# Mutating a minibinder against a TACK group aldo/keto reductase

The target is an aldo/keto reductase from the TACK group.

Target sequence: MKYRKFGSTDFDVSVLSFGAHRLPLTNRDESIKMLHYAIDNGVNCIDLGYPYDPKLYEQRARLVSEALQGTCRERVKIAVTLPIMLVSSVSHLDRFLGKNLQLLQIDKVDFCILGELNRKTWPKLNSIEWSEWINKAIESGKIDEVGFSFHDDFQFLKEIVMAYEGWSFCKLRYSYMDVDHHPGTVGLKYAAEKGLAVIVAEPFKGGRLVKPPPEPVAKAWGKLLEKRSLAEWGLLWVWNHSEVSTVVVGMEKMKDVIENVSLADEAEANKLDIWELITFSQVKDAYLKLKPINCATCYCCMPCPVEIDVPRIFEIYNDAVMYEDVKTARFYYHVEQHDVKKCIECYKCENSCPRKIPIVKWLKTIQEALEA

Starting binder sequence: MRYFNFDDFSADDISSFEDEDDIFLLFSFWLRLYANDDDDNPIYDRLLRRLQSAFAELWEKFLDS

Folding the sequences together gives this model.
Amino acid sequence: MKYRKFGSTDFDVSVLSFGAHRLPLTNRDESIKMLHYAIDNGVNCIDLGYPYDPKLYEQRARLVSEALQGTCRERVKIAVTLPIMLVSSVSHLDRFLGKNLQLLQIDKVDFCILGELNRKTWPKLNSIEWSEWINKAIESGKIDEVGFSFHDDFQFLKEIVMAYEGWSFCKLRYSYMDVDHHPGTVGLKYAAEKGLAVIVAEPFKGGRLVKPPPEPVAKAWGKLLEKRSLAEWGLLWVWNHSEVSTVVVGMEKMKDVIENVSLADEAEANKLDIWELITFSQVKDAYLKLKPINCATCYCCMPCPVEIDVPRIFEIYNDAVMYEDVKTARFYYHVEQHDVKKCIECYKCENSCPRKIPIVKWLKTIQEALEA
Amino acid sequence: MRYFNFDDFSADDISSFEDEDDIFLLFSFWLRLYANDDDDNPIYDRLLRRLQSAFAELWEKFLDS
């Protein structure tokens, strides 16, 4: 296990953090064994993940609590997220913190994450006296360090970082597909330069980067896949950044824990050579070339006389093809109430499209793919 | 995966899910709607309000338990 300084704190964090959000909740004994193996092999940070469903979160928190019984609690830092989308008062912050302390059977949260912050949730949080509440929670010993999770552009990241001097860390989504995306490499480096610990989440882009790759992507990987798995390359690429303190990895099986803990012995910064770095860039380009519809999301085709949201439908379909994820695409297509059968073939959209996309033909293709 | 009619969607519908993947997809959709409310789309605004209300009710019951 390699360790890195946690920002401006005196803590040396394991380069691998245990993401509890993928624990096999139906297999208690395996879940506890997975956590113990990670801790016994040097993992010292456990992230509870985002509390999106109370029933699942309770099961997850109780499993983690059970695994921490005895002396294990003192060997790890516990990171919890307070869900800002659900917070409308200081009382909500206090109730979420108290529920976490209760479920985990702990007196203190080591890393309190205000999340996920963006241009919509940041003003919501600022409508309440959150910083005074945080300072009191730290003074009372209920929280050690406060940070935020973030998914927005770099300019907005700078606003959040500059608005509060008490930030110790941030949690960013980051993979080799995210070099230029929310907030990208520039945002990650800015946060580290400001003395924040950088926690990386979703190093595999929600698992998309560790699925069997489409042929053009597999060709771009080339000989690198003879040496290491997709998961190993994804983690080594993130750890190659000295600005990264730790990577949160969701663990589903004991095999994943064993492999990731073993790989973390190789988690040195600036270790990848120029040919390996070129390969990651070529892999990214190969994924981007899989995008079937060259839509700029400019909305010049709107309004449609029958209210077909063409740019959004194209975004859904492009993601389905790029990542071979038709299930997610069908979910969004139906939940968002899209209906391409309404098309009257008036061609107003095609006449307005600056890229001359054959929109009507694509809508028929999308109907066949997503309405099954 | 089940497709939902959001006209009657509530906290009870979320509580009835047994497939963790479907709950995660629903939450991910809610997060996306929240980030995209700049469009002033009446359908998206209605869906956002229903999802917000359903998740808020679900968590209020849990925080009180």
């Amino acid at each position: 296990m390699k360790y890195r300084k946690f920002g401006s704190t005196d803590f040396d964090v394991s380069v691998l953090s245990f993401g509890a959000h993928r624990l096999p909740l139906t297999n208690r004994d395996e879940s506890i064994k997975m956590l113990h193996y990670a801790i016994d092999n040097g993992v010292n940070c456990i992230d509870l993940g985002y509390p999106y469903d109370p029933k699942l979160y309770e099961q997850r928190a109780r499993l983690v609590s059970e695994a921490l019984q005895g002396t294990c609690r003192e060997r790890v830092k516990i990171a919890v997220t307070l869900p800002i989308m659900l917070v409308s008062s200081v009382s909500h912050l206090d109730r979420f913190l108290g529920k976490n302390l209760q479920l985990l059977q702990i007196d203190k949260v080591d890393f309190c994450i205000l999340g996920e912050l963006n241009r919509k949730t940041w003003p919501k949080l600022n409508s309440i006296e959150w910083s005074e509440w945080i300072n009191k929670a730290i003074e009372s010993g209920k929280i050690d360090e406060v940070g935020f999770s973030f998914h927005d552009d770099f300019q907005f990241l700078k606003e959040i970082v500059m608005a509060y001097e008490g930030w110790s860390f941030c949690k960013l989504r980051y993979s080799y597909m995210d070099v230029d995306h929310h907030p990208g490499t520039v945002g990650l480096k800015y946060a580290a330069e400001k003395g924040l610990a950088v926690i990386v989440a979703e190093p595999f882009k929600g698992g998309r980067l560790v699925k069997p790759p489409p042929e053009p992507v597999a060709k771009a990987w080339g000989k690198l896949l003879e040496k290491r798995s997709l998961a190993e390359w994804g983690l080594l690429w993130v750890w190659n950044h000295s600005e990264v303190s730790t990577v949160v990895v969701g663990m589903e099986k004991m095999k994943d824990v064993i492999e990731n803990v073993s790989l973390a012995d190789e988690a040195e910064a600036n270790k990848l050579d120029i040919w390996e770095l070129i390969t990651f860039s070529q892999v990214k380009d190969a994924y981007l070339k899989l995008k079937p519809i060259n839509c700029a999301t400019c909305y010049c085709c709107m309004p449609c006389p029958v209210e077909i949201d063409v740019p959004r439908i194209f975004e859904i379909y492009n993601d389905a093809v790029m990542y071979e994820d038709v299930k997610t695409a069908r979910f969004y297509y139906h939940v968002e109430q899209h209906d391409v059968k309404k098309c009257i073939e008036c061609y107003k959209c095609e006449n307005s499209c600056p890229r001359k996309i054959p929109i009507v033909k694509w809508l028929k293709t999308i109907q066949e793919a997503l309405e099954a | 995966m089940r497709y939902f009619n959001f006209d009657d969607f509530s906290a009870d519908d979320i509580s009835s899910f047994e497939d963790e993947d479907d709950i995660f997809l629903l939450f991910s959709f809610w997060l996306r709607l929240y980030a995209n409310d700049d469009d002033d789309n009446p359908i998206y605004d209605r869906l956002l309000r229903r999802l917000q209300s359903a998740f808020a009710e679900l968590w209020e019951k849990f925080l009180d338990s």

Every structure and outcome described here was computed, and none reflects a measured affinity.

## Design 1: E20P, L25A, L63V

These three mutations came out far behind the starting design in the prediction. The binder's Glu20 had touched target Leu56, its Leu25 had rested against target Thr328 and Phe331, and its Leu63 had met target Arg95, Phe96 and Lys99. The variant could not be placed reliably. Shortening both leucines may have removed useful hydrophobic surface, though proline could also have disturbed the binder's second helix.

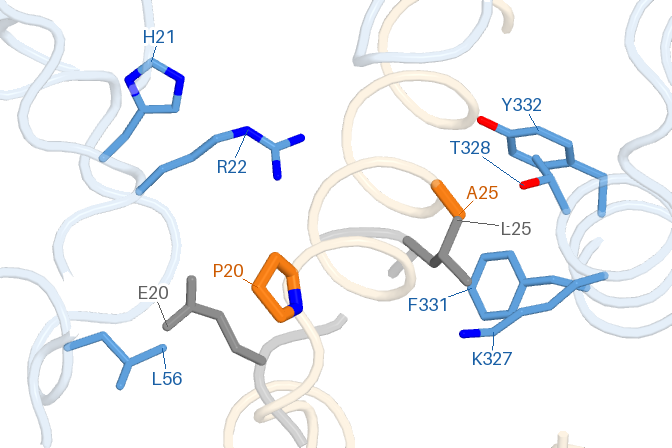
L25A and E20P are shown near target Leu56, Thr328 and Phe331, with old side chains gray, new ones orange and target residues blue. Only one of the repeated predictions is pictured each time, with dashes for its possible hydrogen bonds; the text counts only contacts that most of the models share.

## Design 2: E20Q, Y34V

E20Q with Y34V was predicted to be harmless but no help, so the starting design stayed. Binder Gln20 only grazed target Leu56 and its surroundings. Binder Val34 kept the tyrosine's contact with target Met85 but no longer reached Lys120 or Thr121. A new salt bridge from binder Asp21 to target Arg22 may have compensated.

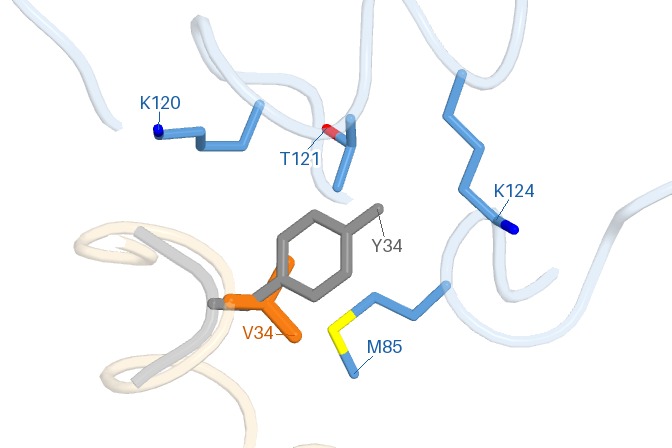
Y34V is shown with target Met85, Lys120 and Thr121.

## Design 3: F6W, F62W

The two tryptophans gave a predicted gain, making this the best design so far. In a binder loop, Trp6 kept the phenylalanine's contact with target Val335, added a hydrogen bond to that residue's backbone and reached Gln337. In the binder's third helix, Trp62 still met target Pro54, Lys99 and Leu103, while gaining Tyr57, Phe96 and a hydrogen bond to Glu58. Tryptophan offers a larger ring system and an NH donor, which plausibly suited both partly polar sites, but their contributions could not be separated.

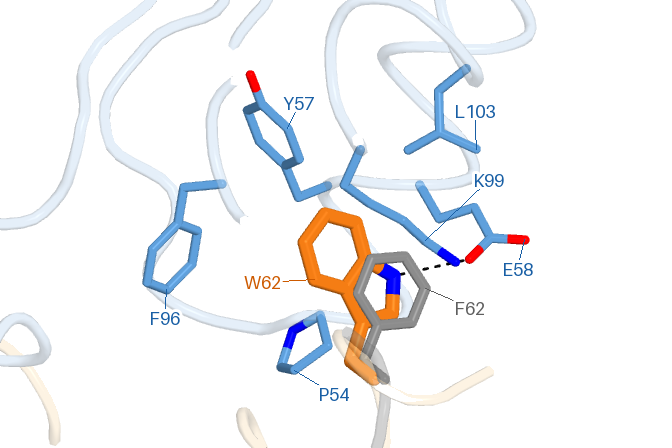
F62W is shown among target Pro54, Tyr57, Glu58, Phe96, Lys99 and Leu103.

## Design 4: L26R, F27A, E60R

This combination was predicted to be very harmful. Its placement was uncertain, leaving only the old contacts as clues. Binder Leu26 had hardly engaged the target, but binder Phe27 had lain against target Tyr50 and Tyr52, which alanine would struggle to reach. Binder Glu60 had formed a hydrogen bond with target His92 and a salt bridge with Arg95, so reversing its charge may have turned attraction into repulsion.

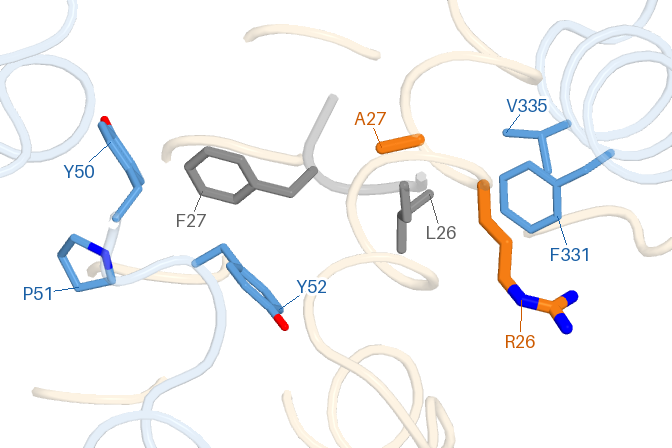
F27A and L26R are overlaid on the earlier pose near target Tyr50, Tyr52, Phe331 and Val335.

## Design 5: F29H, Y34D, N41H

With these mutations, the design was expected to be a weaker binder than design 3. Binder His29 kept the phenylalanine's target neighbors, Tyr332, Val335 and Glu336, and hydrogen-bonded to Tyr332 and Glu336. Binder Asp34 lost target Thr121 and Lys124 but bonded to Asn118, while binder His41 turned a glancing contact with target Asp309 into a hydrogen bond. The added bonds perhaps failed to repay the cost of taking more polar groups out of water.

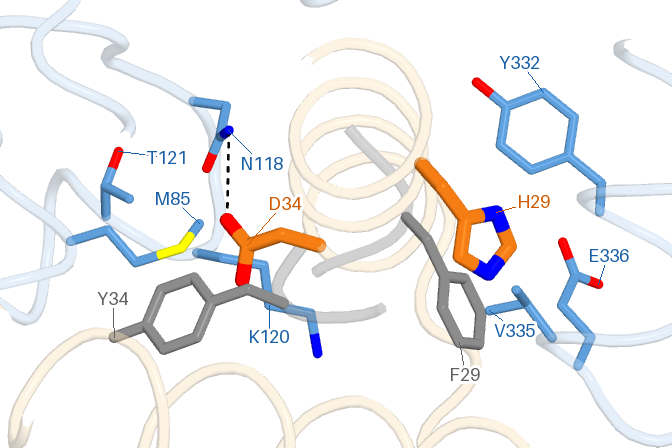
F29H and Y34D are shown with target Met85, Asn118, Tyr332, Val335 and Glu336.

## Design 6: L58I, S65W

A large predicted loss followed L58I and S65W. Binder Leu58 had touched target Pro54, and the terminal Ser65 had hydrogen-bonded to target Lys99 through both backbone and side chain. No dependable arrangement emerged for the variant. Tryptophan removed the serine hydroxyl, and isoleucine's branching near the backbone may have fitted the helix less well.

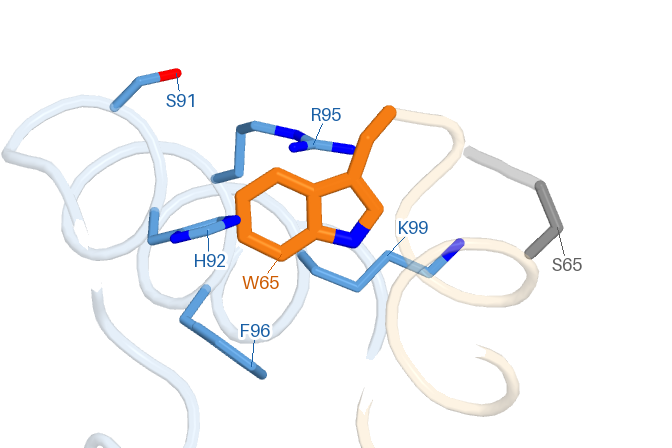
S65W is overlaid on the earlier pose near target Arg95, Phe96 and Lys99.

## Design 7: W6T, L25M

W6T and L25M came out behind in the prediction. Binder Thr6 hydrogen-bonded to target Gln337 but gave up the tryptophan's packing and its bond to the Val335 backbone. Binder Met25 kept target Thr328 and Phe331 but lost Tyr332, which leucine had reached in design 3. Both changes thinned the coverage of one stretch of the target, a possible reason for the loss.

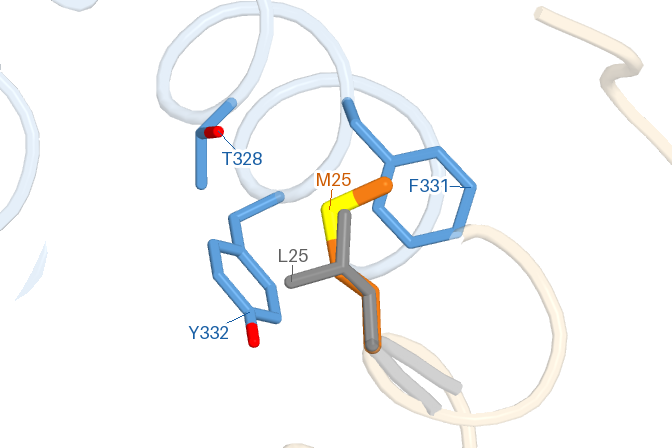
L25M is shown with target Thr328, Phe331 and Tyr332.

## Design 8: F4I, W6Y

The prediction was essentially unchanged by F4I and W6Y, and design 3 remained the best design so far. Binder Ile4 touched target Val335 as phenylalanine had. Binder Tyr6 no longer leaned on Val335 but preserved the hydrogen bond to its backbone and the contact with Gln337. This suggested that either aromatic hydrogen-bond donor could serve at position 6.

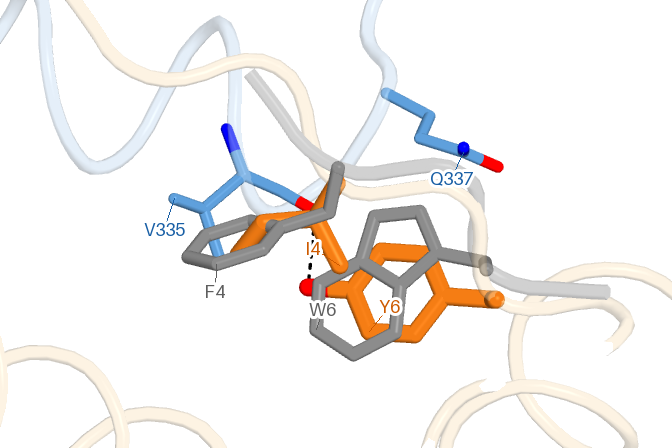
W6Y and F4I are shown with target Val335 and Gln337.

## Design 9: W30I, W59N

Replacing these two tryptophans was predicted to be harmless, though neither mutation was carried forward. Binder Ile30 kept target Met85 and lost Leu86. Binder Asn59 kept target Leu86 and Phe96 but withdrew from Pro51, Tyr52, Asp53 and Pro54. Trp59 had looked like an anchor, yet its broad contact apparently was not essential.

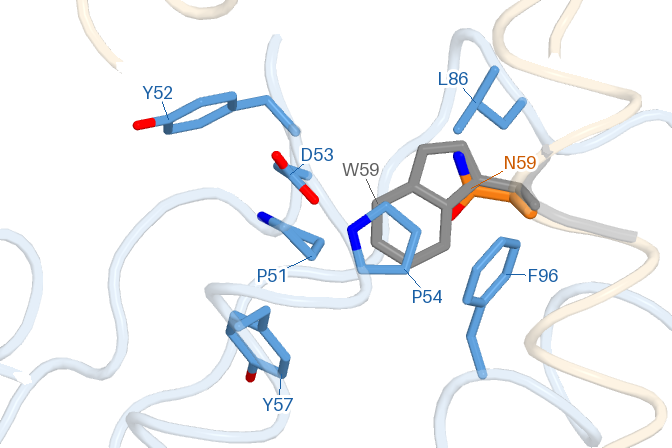
W59N is shown with target Pro51 through Pro54, Leu86 and Phe96.

## Design 10: F4N, L63R, D64E

These mutations fell far behind in the prediction. Binder Phe4 had touched target Val335, binder Leu63 had sat against target Arg95 and Phe96, and binder Asp64 had paired with that arginine. Where the variant would sit was unclear. D64E preserved the charge, so the likelier problems were the loss of two hydrophobic side chains and a new positive charge beside target Arg95.

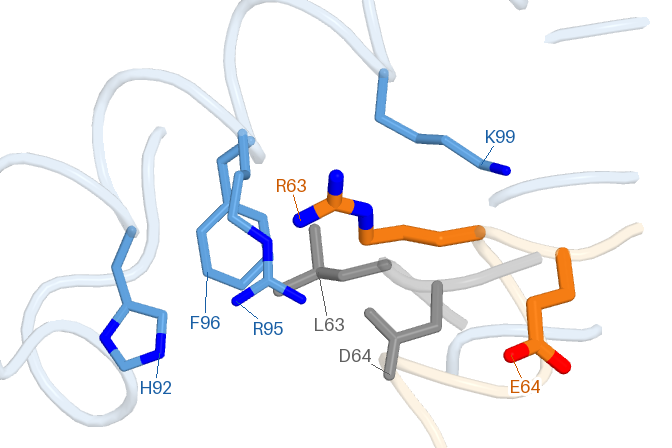
L63R and D64E are overlaid on the earlier pose near target Arg95 and Phe96.

## Design 11: W59V, L63Y

W59V with L63Y was expected to give a much weaker binder. The model offered no trustworthy complex. Binder Trp59 had spanned target Pro51 through Pro54, Leu86 and Phe96, but design 9 had tolerated a smaller residue there. Suspicion therefore fell more on binder Tyr63, which might have been too bulky for leucine's place against target Arg95 and Phe96.

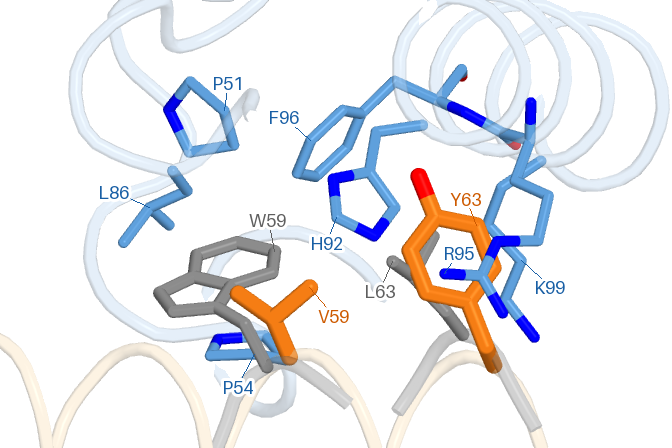
W59V and L63Y are shown near target Pro54, Leu86, Arg95 and Phe96.

## Design 12: R46K, L63K

The two lysines brought a large predicted loss. Binder Arg46 had hydrogen-bonded to target Gln337, something lysine might also manage, whereas binder Lys63 replaced a hydrophobic contact with a like charge near target Arg95. The binder's position was again unresolved. Every replacement of Leu63 so far had fared badly, suggesting a need for leucine's shape and chemistry, although each came with other mutations.

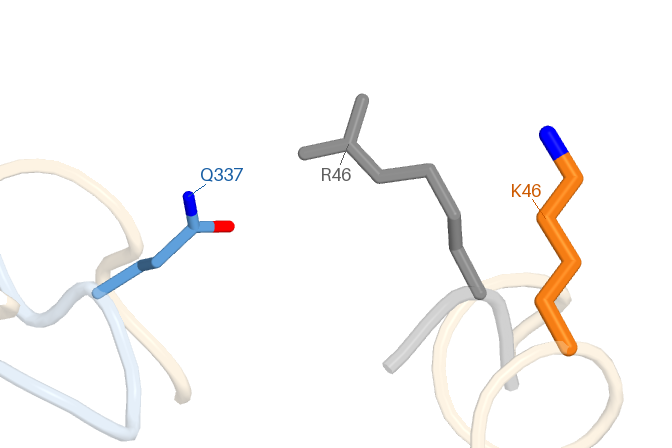
R46K is overlaid on the earlier pose beside target Gln337.

## Design 13: L26F, W59R

L26F and W59R were predicted to be strongly harmful. Binder Leu26 had only brushed target Phe331 and Val335, and with no credible fit for the variant, the effect of enlarging it was unknown. Binder Arg59 introduced a long, charged side chain where tryptophan had met target Pro51, Leu86 and Phe96. That largely nonpolar patch may have accepted neutral asparagine more readily than a charge.

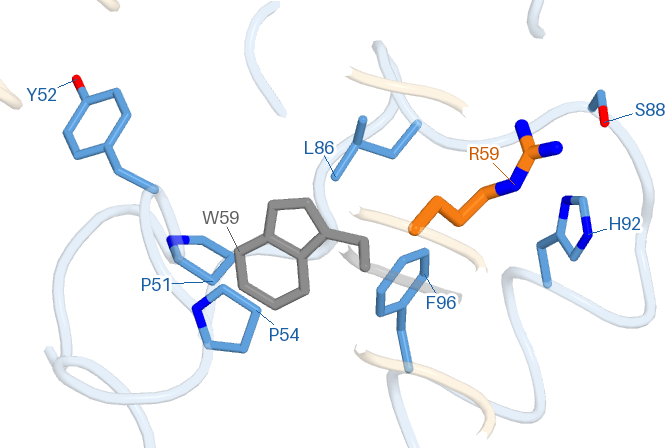
W59R is shown near target Pro51, Tyr52, Leu86 and Phe96.

## Design 14: E20R, L25A, A35G

This design landed far behind design 3 in the prediction, and its orientation could not be settled. Binder Glu20 had touched target Leu56, and arginine there might have been repelled by nearby target Arg22. L25A again cut back the binder side chain covering target Thr328, Phe331 and Tyr332. Binder Ala35 had scarcely met target Asn118 and Lys120, but glycine could have loosened its helix.

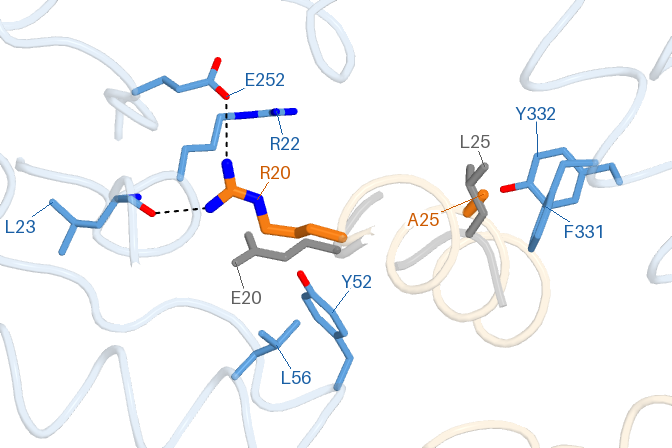
E20R and L25A are shown near target Arg22, Leu56, Phe331 and Tyr332.

## Design 15: D22E, L31R

D22E and L31R produced a large predicted gain and were carried forward in the new best design so far. The longer Glu22 of the binder settled against target Phe331, which aspartate had only skimmed. Binder Arg31 kept leucine's contact with target Met85 and added a salt bridge to Glu116, despite lying near target Arg173. Arginine may have suited this spot because its hydrocarbon stem could pack while its tip reached an acid.

Elsewhere, binder Glu20 gained salt bridges with target Arg22 and Arg60, so the gain could not be assigned to one interaction.

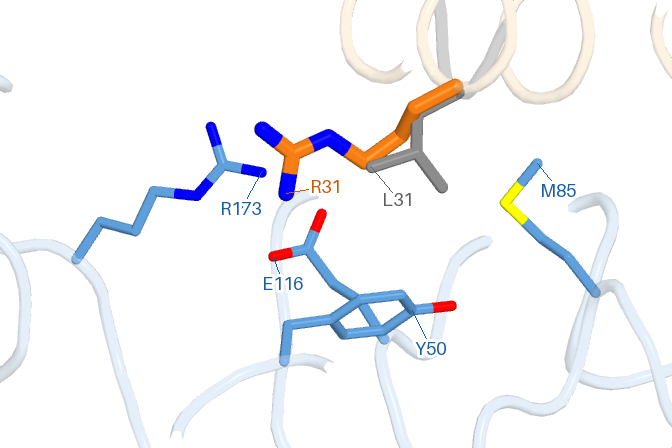
L31R is shown with target Met85, Glu116 and Arg173.

## Design 16: F4I, L47M, W59S

These three mutations came out ahead of design 15 in the prediction, and this became the best design so far. Binder Ile4 maintained the contact with target Val335, while binder Met47 extended leucine's reach from target Gln337 to Glu336 as well. Binder Ser59 kept only target Leu86 from the tryptophan's broad footprint, again suggesting that the ring was dispensable.

The binder also gained contacts from Arg2 to target Phe331, Leu25's backbone to target Tyr332, and Tyr44 to target His338. A small resettling may have helped, but no single mutation could be credited.

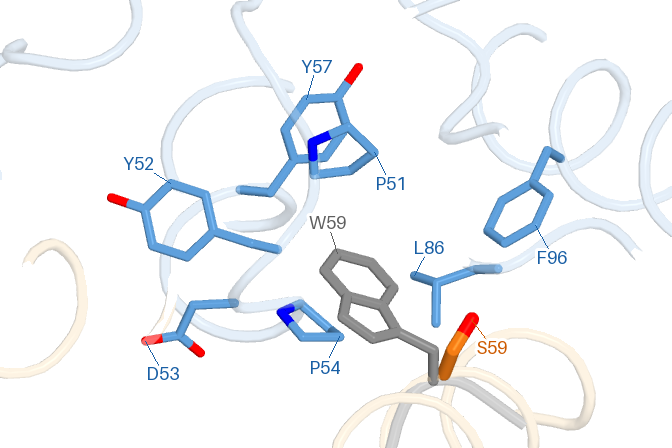
W59S is shown with target Pro51 through Pro54, Leu86 and Phe96.

## Design 17: I23F, W30Y

I23F with W30Y was expected to bind much more weakly than design 16. Binder Phe23 met target Tyr52 and Asp53, just as isoleucine had. Binder Tyr30 kept target Met85 but lost Leu86, a loss that design 9 had tolerated. The salt bridges from binder Glu20 to target Arg60 and from binder Asp21 to target Arg22 also disappeared. The bulkier Phe23 may have shifted that end of the helix, though the contacts did not fully explain so large a drop.

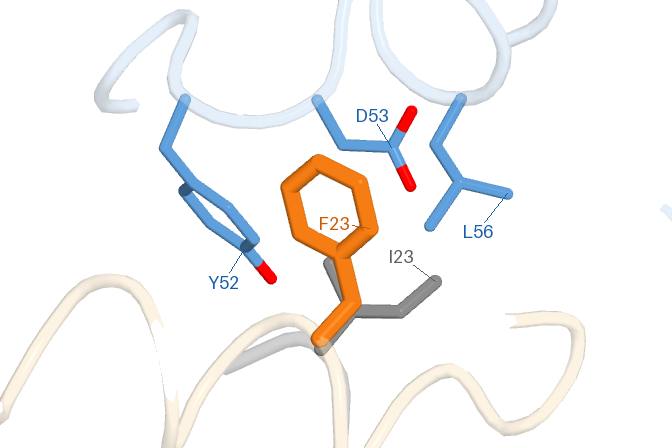
I23F is shown with target Tyr52, Asp53 and Leu56.

## The best design overall

Design 16 was the overall best and came out far ahead of the start, with a confidently predicted interface. It carried F4I, F6W, D22E, L31R, L47M, W59S and F62W.

Final binder sequence: MRYINWDDFSADDISSFEDEDEIFLLFSFWRRLYANDDDDNPIYDRMLRRLQSAFAELSEKWLDS

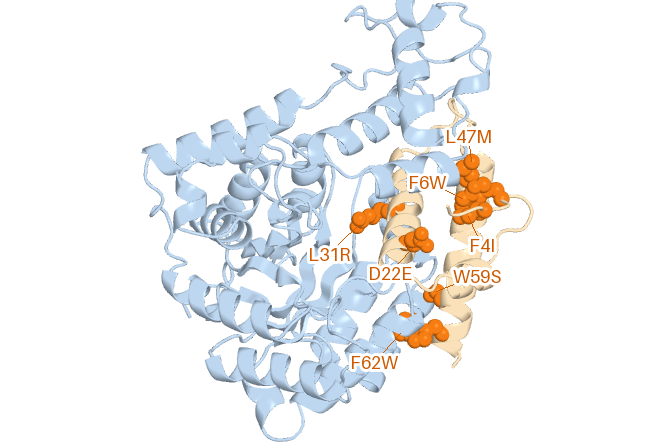
The final complex is shown with the target pale blue, the binder pale orange and side chains that differ from the start as orange spheres.

## What this target wants from a binder

The predictions favored hydrophobic coverage of several target patches, with the caveat that mutations were always tested in groups. In the binder's second helix, Leu25 and Phe29 covered the stretch from target Thr328 to Glu336, Ile23 and Phe27 met target Tyr52, and Trp30 met target Met85 and Leu86. In the third helix, the favored residues were Trp62 and Leu63, both against target Phe96. Binder position 6 appeared to suit an aromatic donor that could reach the backbone of target Val335.

Around those patches, the predictions favored complementary charges: binder Arg31 toward target Glu116, binder Glu20 and Asp21 toward target Arg22, and binder Glu60 and Asp64 toward target Arg95. Glutamate at binder position 22 shared in the largest gain. Position 59 accepted small, neutral polar residues, although designs with valine or arginine there fared badly.

The predictions argued against shrinking binder Leu25 or Phe27, replacing Leu63, enlarging Ile23 together with changing Trp30, and placing positive charges near target Arg22 or Arg95.